Researcher: The target is an autophagy-related protein, with this sequence: MSLKETVPFEKRAAEASRILSKYPDRVPVICEKAPRTNLPEIEKKKFLVPGSMLCGEFKYIVHKHIQQAANGTGLAADQVIYLFTTNGRSNTAVKTGALMSEIYDGYKSDDGFLYIAYSAENTLG

The starting binder is this nanobody: EVQLVESGGGLVQPGGSLRLSCAASGYISSLDYVGWYRQAPGKGREFVAAIYTSGSTNYADSVKGRFTISRDNSKNTVYLQMNSLRAEDTAVYYCAAIEVLLDGKDYWGQGTQVTVSS

Co-folded model of the target and the binder:
């Protein structure tokens, strides 16, 4: 179950508000496995990402965490992954050339977190 | 634990160059990126440049084409080459090494003063 389903909105919003107040040049991100992909589930899902970071570099970091969760099976080294925003009614593929601040401003949830799912499949092409 | 020590700051004329260094203990294997930030008196800290573990780099618009960030893994050191310096580049420059997990650690150096003045 995702953090949105298990943690009340008020707690999520309070946490995001505290983070944004304390770290004005960072953005709070929750990154979780997409529901039907076979990729390993990463242990730690909450990120505090510099707004100046390129999304492609965040993707690289997520890939490293997936590789660590795979326990050295070699799965993640050359496995292609895709990132999607998951707020609202549709998933939108993350543009690797954009800044994390730009993605946050356009796709953040009402609770103040940016939600991103990772998948082995490119469902949007 | 990671410790960062900046060096290379000083007084320089407009149009001049400086090379800042950020020497790290233990930095390379545990951290997601290294960035340079600067803070002028009475102003907020602003992003200058970053180098990622992938080797990719990123720059603030105000320094693109003038500043270059690089890394020497054999010396565990990150550099900021600053060319064509201007008065508005005057600031304390800080090196930061960052883990992006929410419970991750940020490491900051004590800063090095850069003053661009005739």

Modeller: All structures and binding outcomes here are predictions from modelled complexes, not measurements.

Researcher: Numbering each chain sequentially, could the binder swaps V100->I and L101->P in CDR3 cost it some grip?

Modeller: Yes, the predicted grip loosens, so the starting design remains the current lead. I100 keeps the backbone hydrogen bond to target L48 and adds target F58, while P101 touches the same residues as leucine did. However, binder L102 loses target F47, perhaps because the loop settles differently.

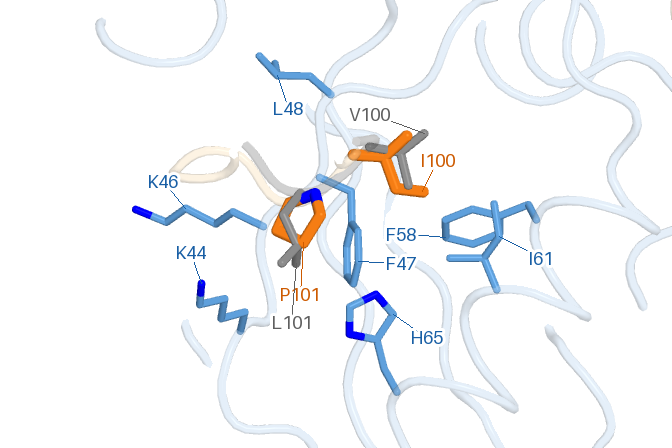
V100->I and L101->P near target F47, L48 and F58, with old side chains gray, new ones orange and target residues blue. Only one of the repeated predictions is pictured each time, with dashes for its possible hydrogen bonds; the discussion ignores those that don't recur across predictions.

Researcher: Tell me what those swaps, V100->I and L101->P, do to affinity when joined by Y33->V in CDR1.

Modeller: They raise predicted affinity, and all three enter the current lead. Binder Y33 lay against target P50 and M53; valine only grazes M53, which binder I100 now reaches. Since the pair alone lost ground, Y33->V makes the difference, possibly by giving CDR3 room.

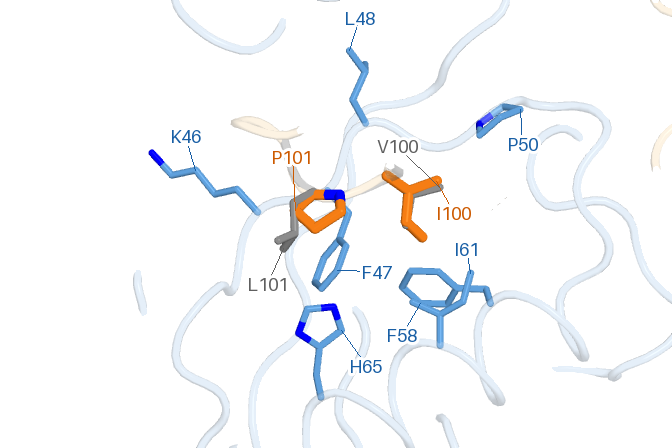
V100->I and L101->P among target F47, P50, F58 and I61.

Researcher: Weaker or stronger: the binder with T53->I in CDR2 and I100->V?

Modeller: Neither, by prediction, so the current lead stands. I53 rests on target Y60, which threonine only brushed. V100 trades target M53 for V49, and binder I98 loses target R26. Gains and losses may cancel.

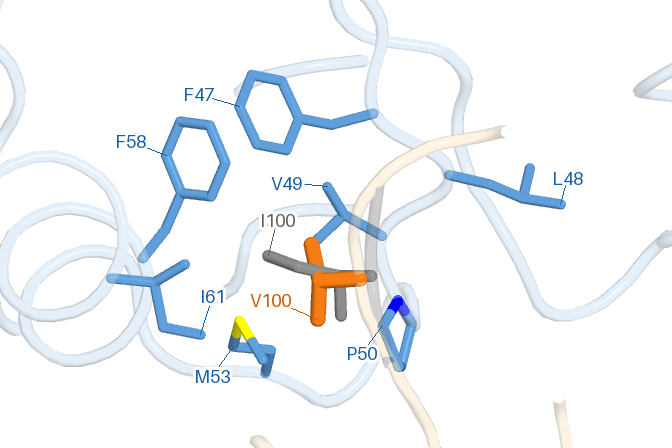
I100->V beside target F47, V49, M53 and F58.

Researcher: How would you describe the impact of Y52->E in CDR2 and I100->Y on binding?

Modeller: Strongly negative, the predictions say. No reliable bound arrangement emerges, so the new contacts are unknown. Binder Y52 lay against target M53 and E57, where glutamate could meet charge repulsion. Tyrosine may also be too large for the hollow lined by target F47, F58 and I61.

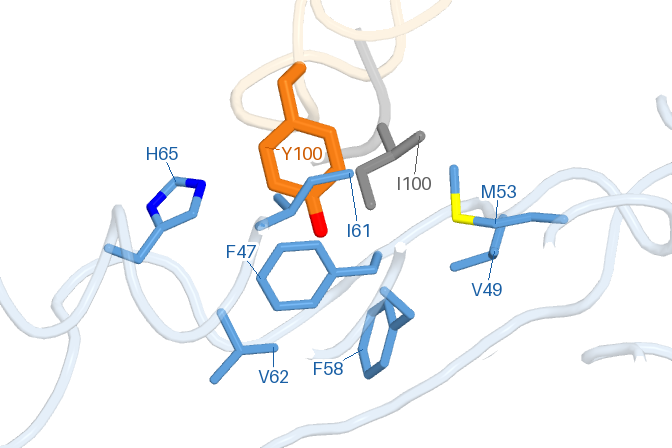
I100->Y laid onto the earlier design's pose, near target F47, F58 and I61.

Researcher: Could Y52->E, T53->D and N58->Q, all in CDR2, cost the binder some grip?

Modeller: Yes, the predicted grip loosens greatly, and the binder cannot be placed with confidence. Its Y52 and N58 both hydrogen-bonded to the backbone of target S52. The swaps may disrupt those bonds while bringing negative charge close to target E57.

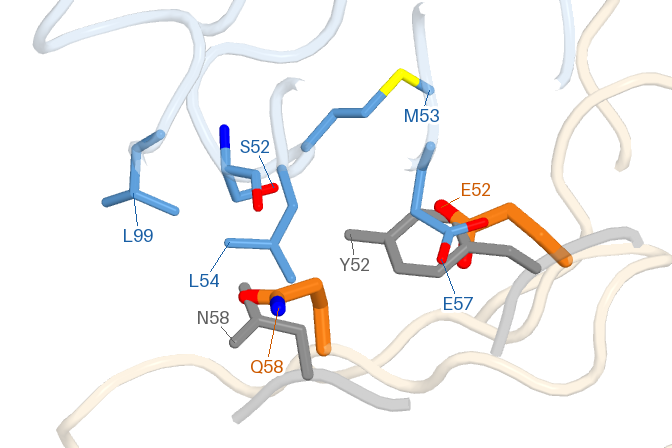
Y52->E and N58->Q with target S52, M53, L54 and E57.

Researcher: Tell me what P101->E and D106->Y in CDR3 do to affinity.

Modeller: They lower predicted affinity sharply, leaving the binding geometry uncertain. Binder P101 touched target K44 and F47, and binder D106 formed a salt bridge with target R26. Tyrosine cannot replace that charge pairing, though either swap could be responsible.

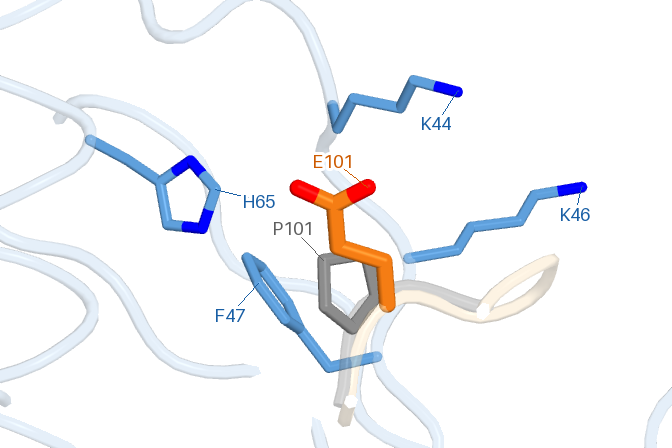
P101->E with target K44, F47 and H65.

Researcher: Weaker or stronger: the binder with T53->L, P101->Q and D103->E?

Modeller: Weaker, as modelled. L53 meets target Y60 and K64, and Q101 adds target H65 and a hydrogen bond to the target's K44 backbone. But E103 loses aspartate's salt bridge to that lysine. This loss, or giving up proline's rigidity, may outweigh the additions.

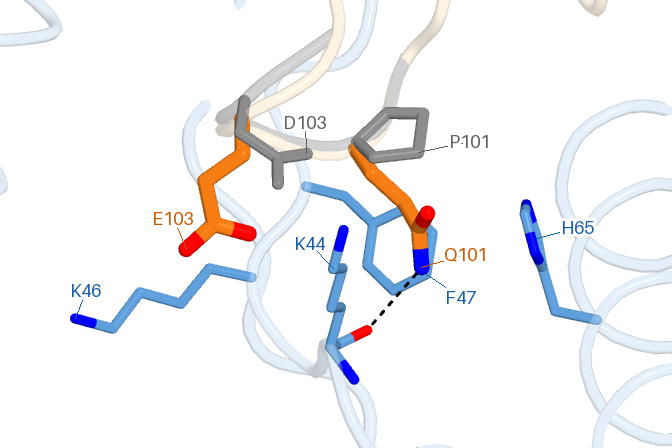
P101->Q and D103->E near target K44, F47 and H65.

Researcher: How would you describe the impact of reverting with I100->V and P101->L?

Modeller: Most likely negligible for predicted binding, so the current lead keeps I100 and P101. V100 gives up target M53 and F58, while binder L101 regains target H65 and binder L102 regains target F47. This variant is the starting design plus Y33->V alone, which supports crediting that swap for the earlier gain.

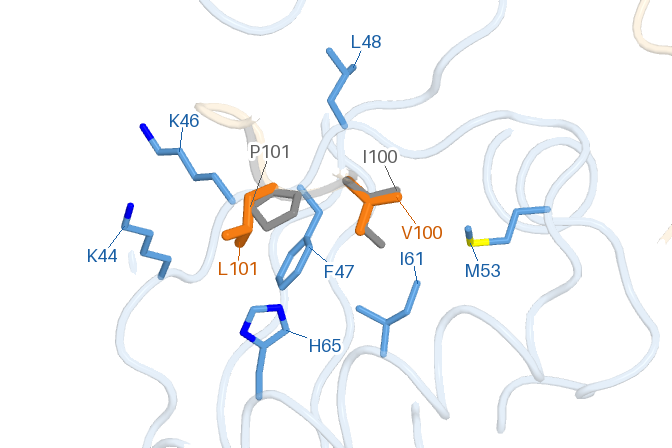
I100->V and P101->L beside target F47, M53, I61 and H65.

Researcher: Could Y52->Q and I100->M loosen the binder's hold?

Modeller: Yes, the computed hold is far weaker, with no dependable complex to inspect. Glutamine removes the aromatic ring that lay on target M53 and E57. Flexible methionine may also fit less snugly than branched isoleucine against target F47 and I61, but this step cannot separate the effects.

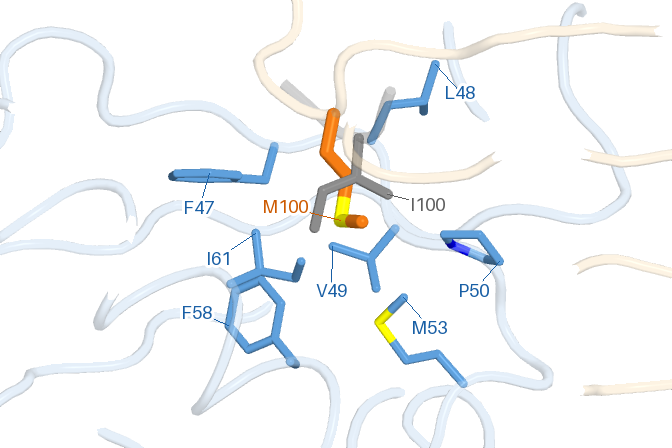
I100->M with target F47, M53, F58 and I61.

Researcher: Tell me what Y52->F and D106->N do to affinity.

Modeller: They lower expected affinity a great deal. F52 still touches target M53 and E57 but lacks the hydroxyl for bonding to the target's S52 backbone. N106 reduces the salt bridge with target R26 to a hydrogen bond, and binder framework residue R45 loses its bridge to target D25. These polar losses plausibly add up.

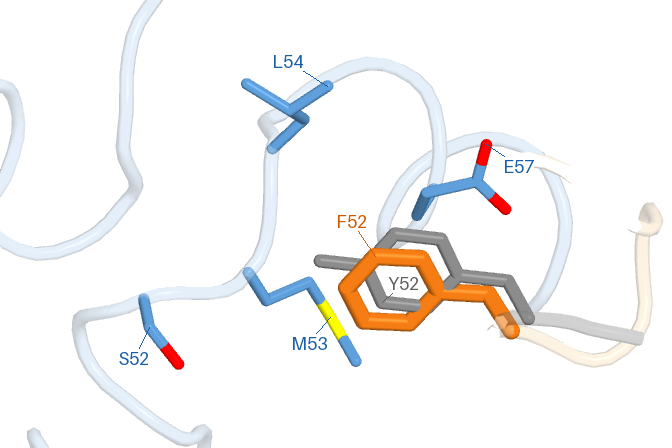
Y52->F beside target S52, M53 and E57.

Researcher: Weaker or stronger: the binder with N58->R, I100->S and D106->A?

Modeller: Far weaker in prediction, and its placement is unresolved. Serine probably underfills the hydrophobic hollow around target F47 and F58, alanine cannot pair with target R26, and arginine may be too long to copy asparagine's bond to target S52.

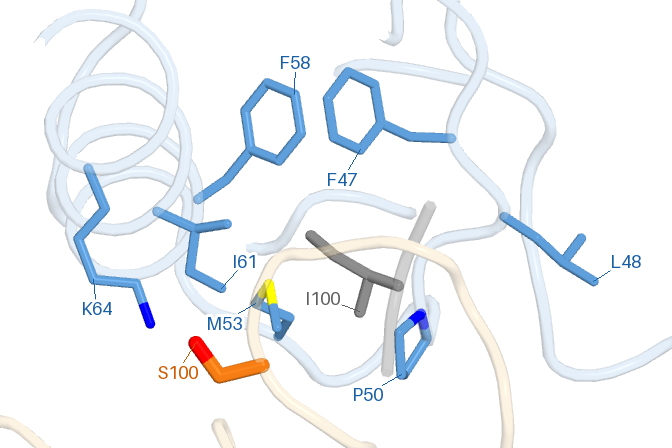
I100->S laid onto the earlier design's pose, near target F47, M53, F58 and I61.

Researcher: How would you describe the impact of Y52->P, L102->I and D106->E?

Modeller: Very negative for predicted binding. I102 retains leucine's contacts with target I19, K46 and L48, and E106 still pairs with target R26. However, binder positions 52 and 100 both lose target M53, and binder R45 loses target D25, which bonds to binder Y37 instead. Removing the ring at 52 is a plausible cause, though not isolated.

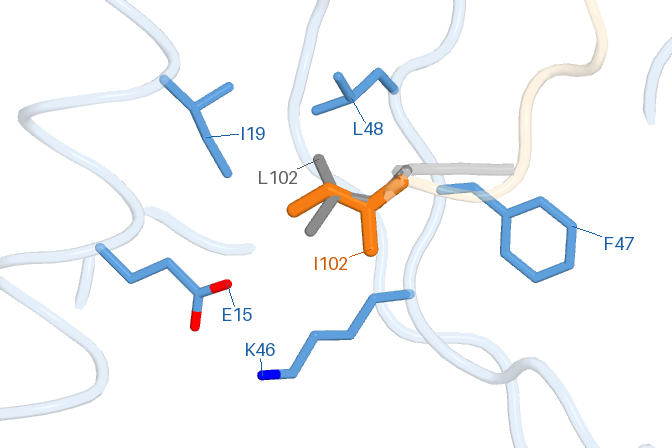
L102->I near target I19, K46 and L48.

Researcher: Could L102->W and D103->G cost the binder some grip?

Modeller: No, the predicted grip tightens, and both swaps join the current lead. W102 keeps the backbone bond to target K46 and contact with I19, leaves L48, and reaches the target's E15, P28, F47 and F113. G103 gives up the salt bridge to target K44, and binder R45 loses target D25. The broader ring may compensate, or glycine may relax the loop.

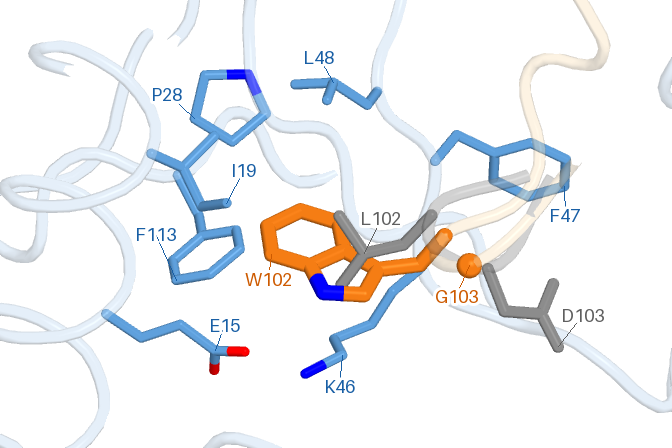
L102->W and D103->G with target E15, I19, P28, K46 and F113.

Researcher: Tell me what T53->L and I98->V do to affinity.

Modeller: They lower modelled affinity steeply. L53 settles against target Y60 and K64, but the shorter V98 in CDR3 hardly reaches target R26, and binder I100 loses target M53. These modest contact changes do not readily explain so large a drop.

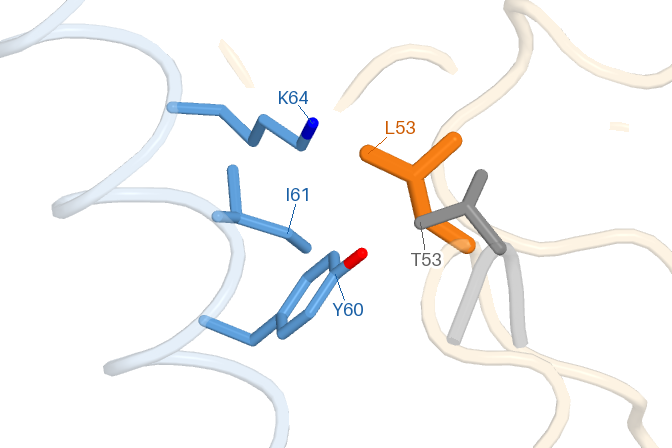
T53->L beside target Y60, I61 and K64.

Researcher: Weaker or stronger: the binder with Y52->F and P101->G?

Modeller: Much weaker, by prediction. F52 keeps tyrosine's contacts, and the current lead already lacks the bond from binder Y52 to target S52. G101 loses proline's close contact with target K44 and F47, while binder I98 shifts from target R26 to P50. Glycines at both 101 and 103 may leave CDR3 too flexible.

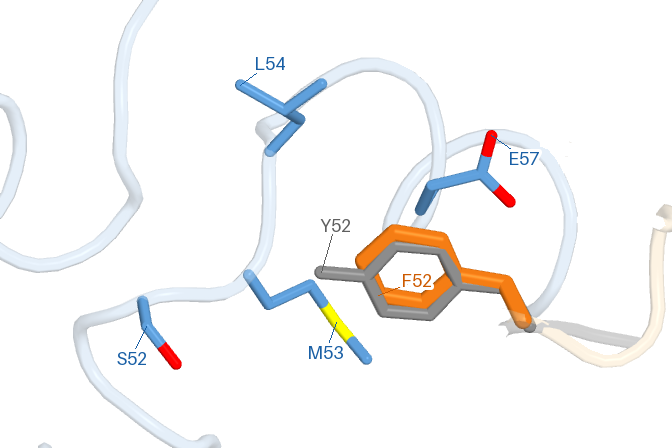
Y52->F near target S52, M53, L54 and E57.

Researcher: How would you describe the impact of Y52->H, T53->S and I98->W?

Modeller: Negative, the predictions suggest. H52 gains a hydrogen bond to target E57, W98 adds target P50 and a bond to the target's L48 backbone, and S53 only skims the surface. Meanwhile, binder N58 loses its bond to target S52, and the binder's own F47 loses contact there too. The bulky tryptophan may be shifting how the binder sits.

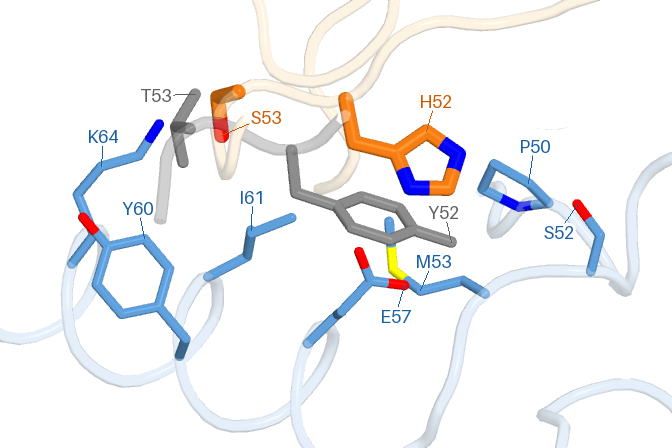
Y52->H and T53->S with target S52, M53, E57 and K64.

Researcher: Could T53->I and W102->L cost the binder some grip?

Modeller: No, the predicted grip tightens, making this the current lead. I53 lies against Y60 and K64 on the target helix, where threonine made only glancing contact. L102 gives up tryptophan's wider reach but holds target K46 and L48, and binder R45 regains its salt bridge to target D25. Helix contact alone seems insufficient, since T53->I with I100->V was neutral and both L53 variants lost ground.

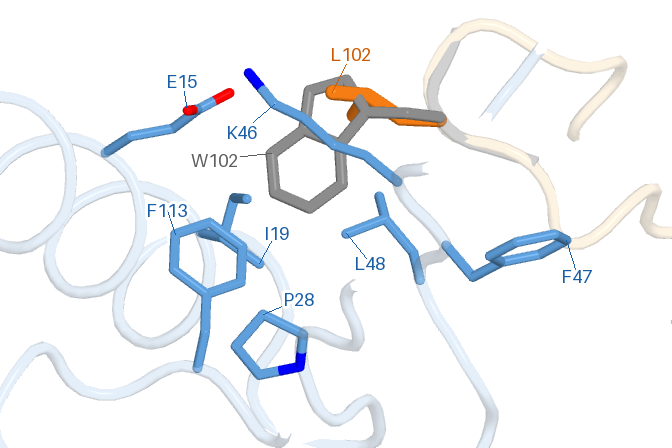
W102->L among target I19, P28, K46, L48 and F113.

Researcher: Which design is best overall?

Modeller: This one, carrying Y33->V, T53->I, V100->I, L101->P and D103->G. It has a confidently modelled interface and is predicted to bind far better than the start.

Its sequence is: EVQLVESGGGLVQPGGSLRLSCAASGYISSLDVVGWYRQAPGKGREFVAAIYISGSTNYADSVKGRFTISRDNSKNTVYLQMNSLRAEDTAVYYCAAIEIPLGGKDYWGQGTQVTVSS

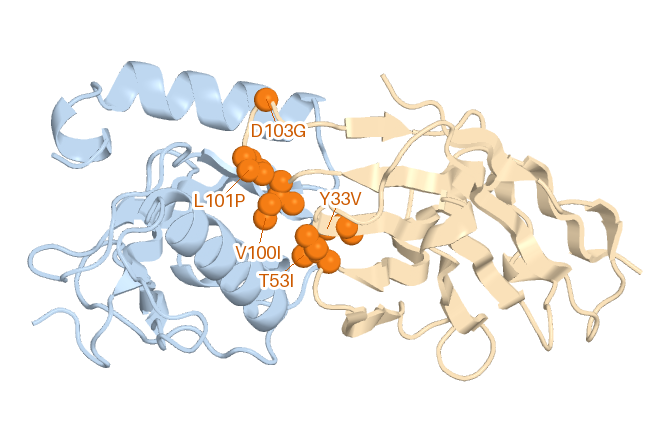
The whole final complex, target pale blue and binder pale orange, with side chains that differ from the start as orange spheres.

Researcher: What does this target want from a binder?

Modeller: The predictions favor a CDR3 whose backbone at 100 and 102 pairs with target L48 and K46. Isoleucine or valine at 100 suits the hollow by target F47 and I61, followed by proline or leucine at binder 101 and leucine or tryptophan at 102. Glycine works at 103, so the salt bridge there appears dispensable. Binder I98 and D106 engage target R26, while binder D32 and R45 pair with target K64 and D25.

They also favor valine over tyrosine at binder 33, and a CDR2 with tyrosine at 52 against target M53 and E57. Binder S54 and S56 bond to target E57, and binder N58 to target S52. Isoleucine at binder 53 suits the target helix, at least alongside L102 and G103.

They disfavor replacing binder Y52, I98 or D106, putting tyrosine, methionine or serine at 100, or putting glutamate, glutamine or glycine at 101. All those swaps came with others, so individual blame remains uncertain.